The target is a DUF4365 domain-containing protein from Arthrobacter, possibly a single domain of it, and the binder is a helical miniprotein of 71 residues.

Target sequence: MEMTVTVASRGPARLPQTARQERYGLAYLSDVCADAGVGVVETRPGEDHYAIDAYVVLPIGLVPVQVKCTTKKFTVRDPKHINWPIEKPWWDKWCENTAPVFILLVHVPEDETTWIDFGSDDLTTHHTAAYWVEVDKTSDSVPTSIDLARSQRFTKDTIQEWQVIYERGIGRP

Starting binder: GLSREVAIRQLEAQIKVIRSQDPDVFDSSVVDELEALLRRLRESPDDDSEAGAARALDILRQAAALIERQQ

Modelled complex:
Amino acid sequence: MEMTVTVASRGPARLPQTARQERYGLAYLSDVCADAGVGVVETRPGEDHYAIDAYVVLPIGLVPVQVKCTTKKFTVRDPKHINWPIEKPWWDKWCENTAPVFILLVHVPEDETTWIDFGSDDLTTHHTAAYWVEVDKTSDSVPTSIDLARSQRFTKDTIQEWQVIYERGIGRP
Amino acid sequence: GLSREVAIRQLEAQIKVIRSQDPDVFDSSVVDELEALLRRLRESPDDDSEAGAARALDILRQAAALIERQQ
Repeated sequence: MEMTVTVASRGPARLPQTARQERYGLAYLSDVCADAGVGVVETRPGEDHYAIDAYVVLPIGLVPVQVKCTTKKFTVRDPKHINWPIEKPWWDKWCENTAPVFILLVHVPEDETTWIDFGSDDLTTHHTAAYWVEVDKTSDSVPTSIDLARSQRFTKDTIQEWQVIYERGIGRP
Repeated sequence: GLSREVAIRQLEAQIKVIRSQDPDVFDSSVVDELEALLRRLRESPDDDSEAGAARALDILRQAAALIERQQ
């Protein structure tokens, strides 16, 4: 008879909230891409040479995406945008990229126990929405922040839009 | 049109990403094939013709197809 209490006496490891958000944001990108029938290649932790978290694999090439996950809400004062701070080292690397760069903001509730609802016998609900913006490389100065528009929802149809933008962008000097 | 220089930088970046991946996901033969495509691109004529742009784009499409097959 084998007696082991090690697994039962220790609960699952708990990541800090910021690490949970990072993993969830990448997972959400992957879910939407799977729904669209396209692959994703994630950058390994610590190998962030281009400030890019993932690449969406399209027939025309690898589309670079920086993923942010936030609990920040649309407010009464600004109901149409979420403002996200930019660090100069990120911006400089994005501007050096010869491909169009996309920023994906994945929103989750502040209460992490409500991110995914398992209450239905036959259905799982993600309490998540995502929004995107293309990095404007024509800017003369590094912005301190960018706005992500509520109307610019990231869905599986967005992947086709990214393909069009990518094709146009790689043709530029 | 797509320049050879831009296509080279794109393919170099893609190879760097793929080389960093788990070899159980992306076999070393994939990296070898991508490197061969990069050599073809580097050895191609450096002109601004429509034919040159089409050739560079075709090489990028072949690279993406190799990566896609590993998904």

The site spans the target's strands around Val41, Tyr55, Val57 and Leu62, loops including Pro59, Ile60 and Thr98, and a helix bearing Tyr166 and Ile170. The binder meets it mainly with its first and third helices. All structures and outcomes here are model predictions, so experiments might show something different. Each candidate alters the binder and is compared with the current lead, initially the starting design.

Does predicted binding rise after Val6Tyr/Gln14His?

Result: No, it stays flat, and the starting design remains the lead. In the binder's first helix, Val6 only grazes the target's Thr98 and Ile170, whereas tyrosine rests against Gly169 and Ile170 and hydrogen-bonds to the Tyr166 backbone. His14 keeps glutamine's contact with target Leu62, bonds to its backbone and reaches Gly61. However, the binder's Leu2, Ala13 and Lys16 lose contacts, which may offset these gains.

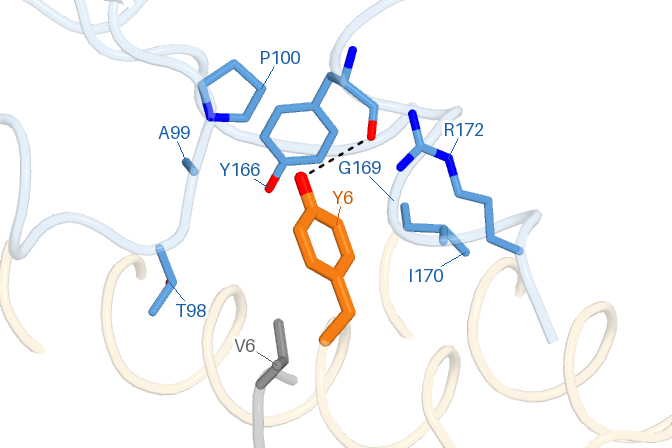
Val6Tyr near target Thr98, Tyr166, Gly169 and Ile170, with the old side chain gray, the new one orange and target residues blue. In every panel, a dashed line is a polar contact in that particular model; the text counts only contacts that most of the models share.

What is the predicted binding consequence of Ile18Arg?

Result: Decline. Ile18, in the binder's first helix, lies against target Val41, and with arginine the model finds no reliable placement for the binder. A long, charged side chain probably suits this nonpolar patch poorly. Isoleucine stays.

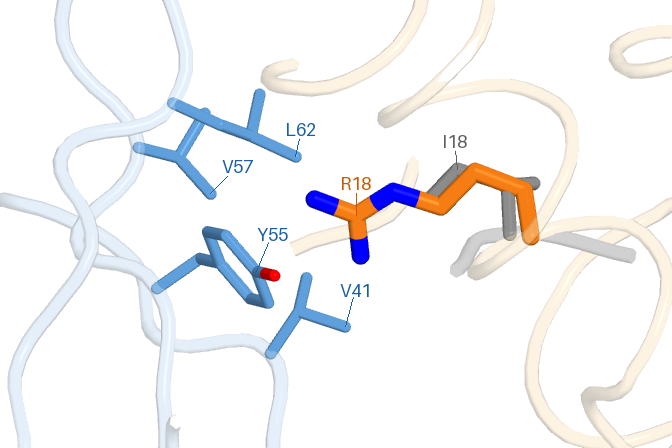
Ile18Arg, laid onto the earlier design's pose, near target Val41, Tyr55, Val57 and Leu62.

Does Gln14Leu improve predicted binding, or is it a liability?

Result: It's a large liability, and is dropped. The binder's Gln14 sits against target Leu62, so another leucine might seem a natural partner, yet the modelled complex becomes uncertain. Since histidine was tolerated alongside Val6Tyr, this position may need a polar group near the target's backbone, or may lack room for leucine's branched shape.

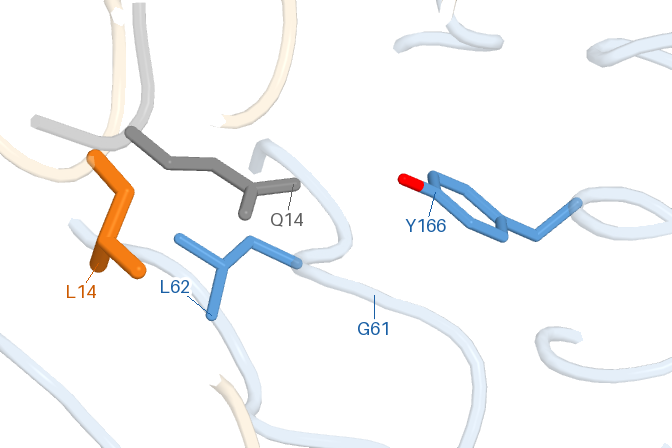
Gln14Leu beside target Gly61, Leu62 and Tyr166.

Could Lys16Ala give the binder a tighter hold on the target?

Result: No, the predicted hold stays similar, and the lead is unchanged. Lys16, in the binder's first helix, leans on target His49, while alanine makes no consistent contact. Removing both reach and charge costs so little that this contact is probably peripheral.

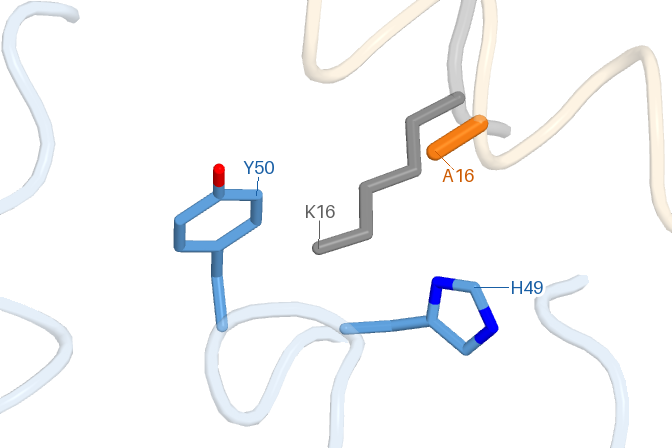
Lys16Ala near target His49 and Tyr50.

Does computed binding rise after Gln71Asn?

Result: No, it falls, so glutamine stays. Gln71, the binder's last residue, touches target Gly39 and hydrogen-bonds to the Val40 backbone. Asparagine offers the same amide on a side chain one carbon shorter, and yields no dependable pose. The likely lesson is that this position needs length to reach the strand.

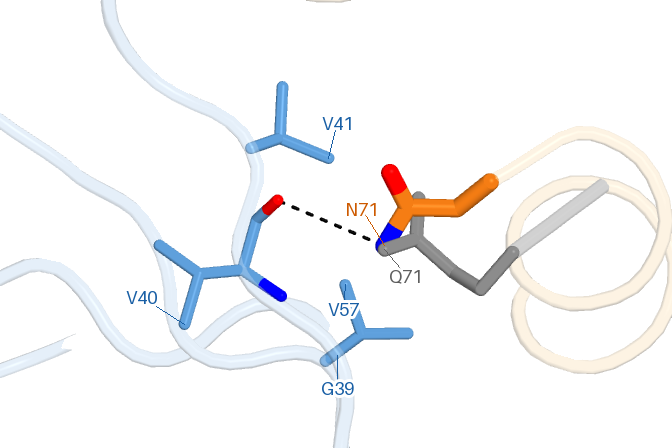
Gln71Asn beside target Gly39, Val40, Val41 and Val57.

What verdict describes the predicted effect of Ala64Arg on binding?

Result: Decline, and a steep one. Ala64, in the binder's third helix, nestles against target Pro59. With arginine, the binder has no convincing position on the target. The helix probably passes too close to this loop to admit so long a side chain, and the candidate is set aside.

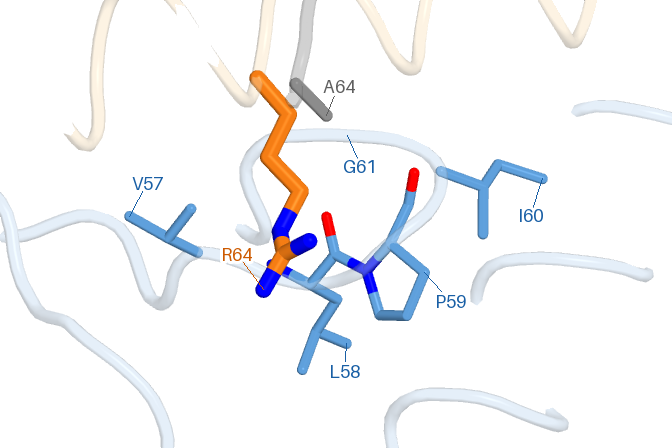
Ala64Arg facing target Val57, Leu58, Pro59, Ile60 and Gly61.

Does Ala64Ser improve modelled binding, or is it a liability?

Result: It improves binding greatly in the model, and becomes the current lead. Serine keeps alanine's contact with target Pro59, adds one with Ile60 and hydrogen-bonds to the Leu58 backbone. Elsewhere, the binder's Gln10 gains contact with target Ile170. A hydroxyl seems small enough to fit here while giving the loop's backbone a partner that a methyl group cannot supply.

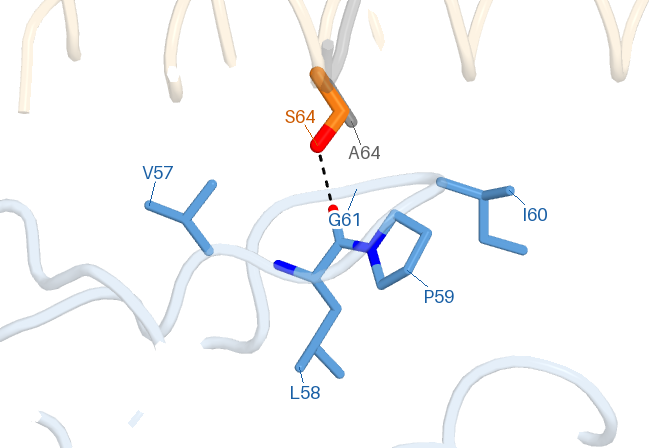
Ala64Ser against target Leu58, Pro59, Ile60 and Gly61.

Could Leu2Lys/Glu68Asp tighten the binder's hold?

Result: No, a looser hold is predicted, and neither change is kept. In the current lead, Leu2 near the binder's N-terminus covers target Ile170 and forms a backbone-to-backbone hydrogen bond with Gly171; lysine sustains neither. At binder position 68, in the third helix, both acids merely skim target Val57. The binder's Ser3, Leu57 and Leu60 pick up contacts with Ile170 as Gln10 loses its own. Losing Leu2's contacts is a plausible cause, but the paired changes cannot be separated.

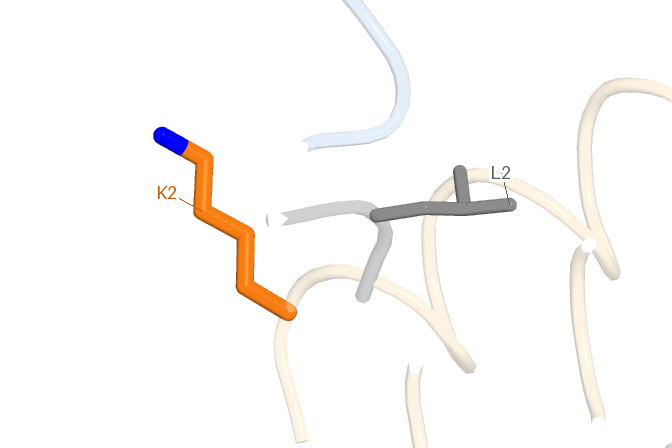
Leu2Lys, with the old binder laid onto the new pose and no target residue close enough to draw.

Does predicted binding rise after Leu57Trp?

Result: Yes, it rises, and this candidate takes the lead. The binder's Leu57, in the third helix, contacts target Ile60 and Arg172. Tryptophan keeps Ile60 and trades Arg172 for Glu167 and Ile170, its broad ring apparently suited to bridging the loop and helix. The binder's Gly1 also gains a backbone hydrogen bond with target Gly171, and its Arg61 no longer sits near the like-charged target Arg172, either of which may help.

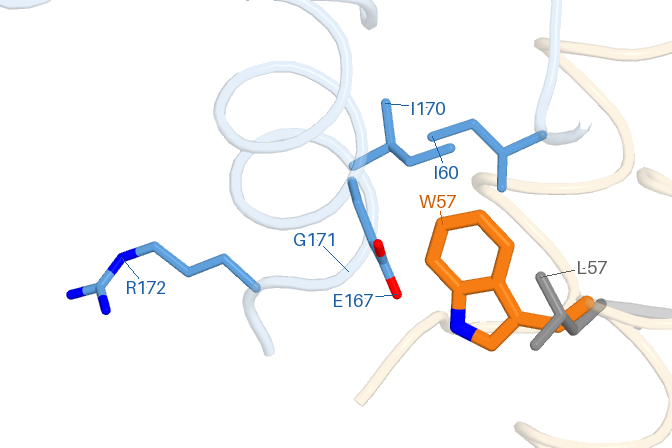
Leu57Trp among target Ile60, Glu167, Ile170 and Arg172.

What does Ser64Leu do to computed binding?

Result: Decline, by a wide margin, so serine stays. The binder's Ser64 bonds to the target's Leu58 backbone and touches Pro59, whereas leucine leaves the pose unresolved. Leucine lacks the hydroxyl, but so did the tolerated alanine, which points to bulk as the main problem.

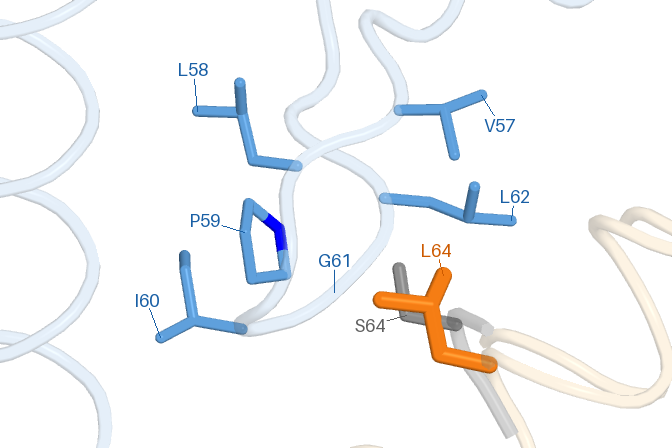
Ser64Leu beside target Leu58, Pro59, Ile60 and Gly61.

Is Lys16Arg predicted to improve binding, or is it a liability?

Result: Neither; it's neutral, and lysine is retained. In the current lead, the binder's Lys16 rests on target Tyr50, which arginine only brushes. The binder's Arg61 also loses contact with target Ile60. Together with the alanine candidate, this suggests that little depends on side chain 16.

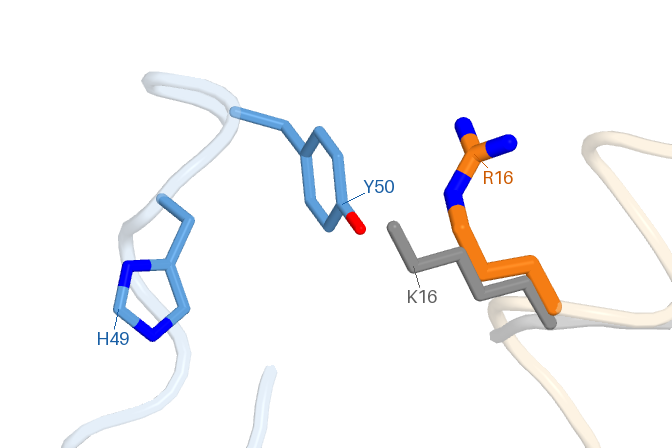
Lys16Arg near target His49 and Tyr50.

Could Ala13Met/Gln71Met give the binder a firmer hold?

Result: Yes, a tighter hold is predicted, and both changes enter the current lead. Binder position 13, in the first helix, has no stable target contact before or after. Met71 gives up glutamine's hydrogen bond but spreads across target Gly39, Val40, Val41 and Val57, while the binder's Phe26 leaves Val41 and its Arg61 leaves Ile60. A long, flexible, nonpolar side chain plausibly suits these valines, though neither methionine is tested alone and the credit remains with the pair.

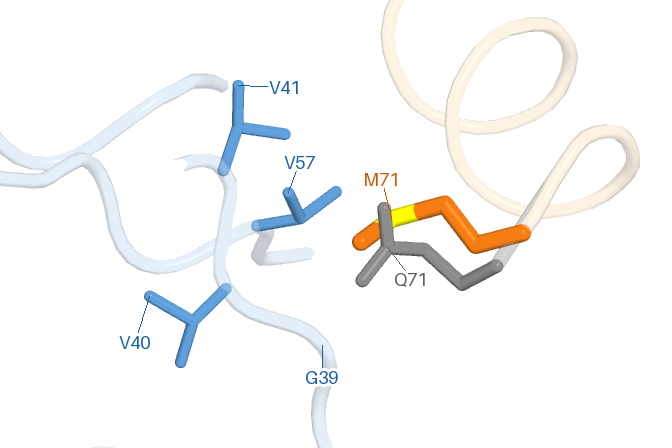
Gln71Met against target Gly39, Val40, Val41 and Val57.

Does modelled binding rise after Gln10Pro?

Result: No, it falls sharply, and glutamine is kept. The binder's Gln10 hydrogen-bonds to target Thr98 and Tyr166 and lies against Ile170; proline scarcely reaches any of them. The binder's Gly1 and Leu2 also lose their backbone bonds to target Gly171, although its Gln21 gains one to Arg44. Proline cannot replace the amide's bonds and probably distorts the first helix too.

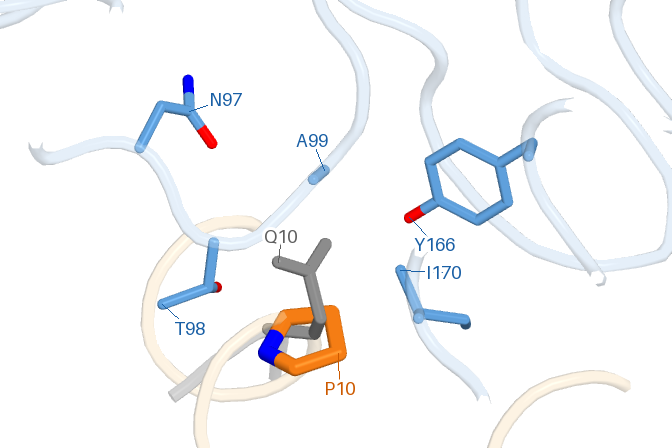
Gln10Pro near target Thr98, Tyr166 and Ile170.

Which word sums up the predicted binding effect of Gly1Glu/Gln14Tyr?

Result: None, so the lead stands. The binder's Glu1 preserves glycine's bond to target Gly171, which uses only backbone atoms. Tyr14 keeps the contact with target Leu62, adds Gly61, and hydrogen-bonds to Tyr166 and the Leu62 backbone. Meanwhile, the binder's Ser64 loses its Pro59 contact and a bond it makes to the Gly61 backbone in the lead, perhaps cancelling the gain. Like histidine, tyrosine suggests that position 14 accepts flat side chains able to hydrogen-bond.

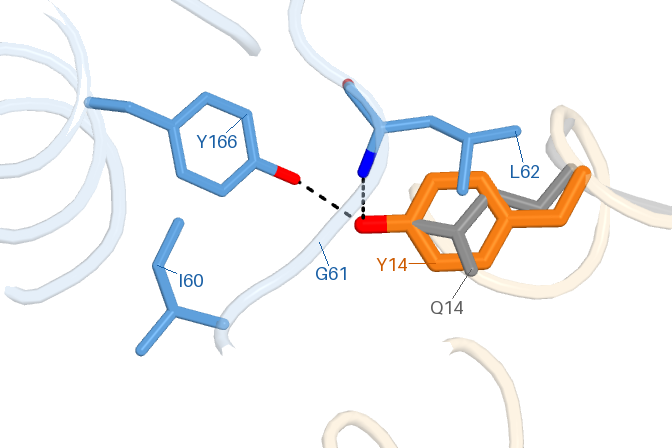
Gln14Tyr beside target Gly61, Leu62 and Tyr166.

Does Ser64Trp improve computed binding, or is it a liability?

Result: It's a severe liability, and is discarded. The binder's Ser64 touches target Pro59 and bonds to the backbone of Leu58 and Gly61; with tryptophan, no trustworthy pose emerges. Arginine, leucine and tryptophan differ in chemistry but all outsize serine, so crowding is the simplest explanation.

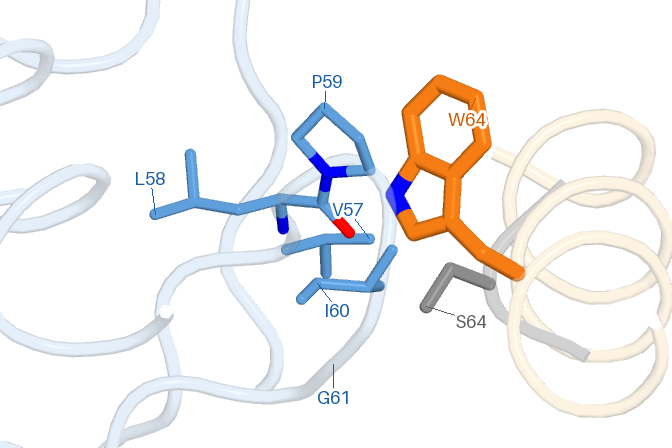
Ser64Trp facing target Leu58, Pro59, Ile60 and Gly61.

Could Leu60Gln give the binder a tighter hold on the target?

Result: No, the predicted hold stays similar, and leucine remains. The binder's Leu60, in the third helix, makes only glancing contact with target Pro59, Ile60 and Ile170. Glutamine hydrogen-bonds to the target's Ile60 backbone, but the binder's Leu2 loses its bond to Gly171. A new hydrogen bond need not bring a net gain.

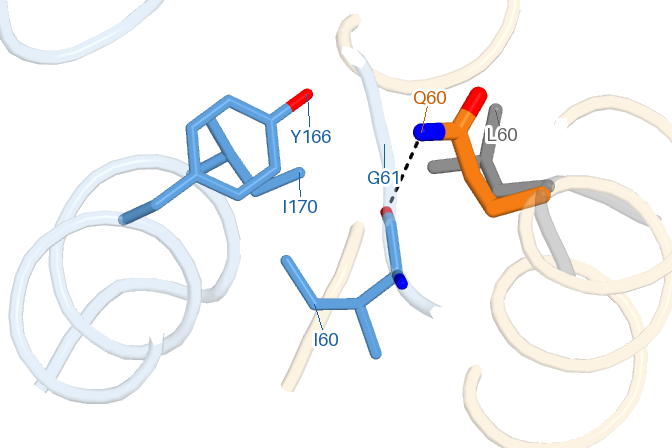
Leu60Gln near target Ile60, Gly61, Tyr166 and Ile170.

The best design overall carries Ala13Met/Leu57Trp/Ala64Ser/Gln71Met. It is predicted to bind far better than the starting design, and its interface is modelled with confidence.

Final binder: GLSREVAIRQLEMQIKVIRSQDPDVFDSSVVDELEALLRRLRESPDDDSEAGAARAWDILRQASALIERQM

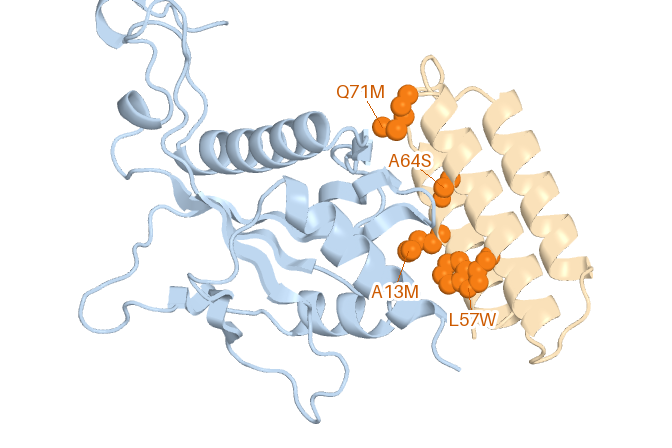
The whole final complex, with the target pale blue, the binder pale orange and side chains that differ from the start as orange spheres.

What, then, does this target want from a binder? The predictions favor a very small side chain at binder position 64, best of all serine, bonding to the backbone of the loop around target Pro59. They favor a broad aromatic at binder position 57, spanning target Ile60 and Ile170, and glutamine at 10, bonding to target Thr98 and Tyr166. Position 71 appears to need length, with methionine over the target's valines favored in combination with Met13. Position 14, beside target Leu62, seems to want a side chain capable of hydrogen bonding. The binder's Val17, Gln21 and Ile67 supply further contacts along the strands, though they go untested, while positions 16 and 60 tolerate the changes tried.

The predictions argue against bulk at binder position 64, proline at 10 and leucine at 14 most strongly, and also against arginine at 18, asparagine at 71 and the Leu2Lys/Glu68Asp pair.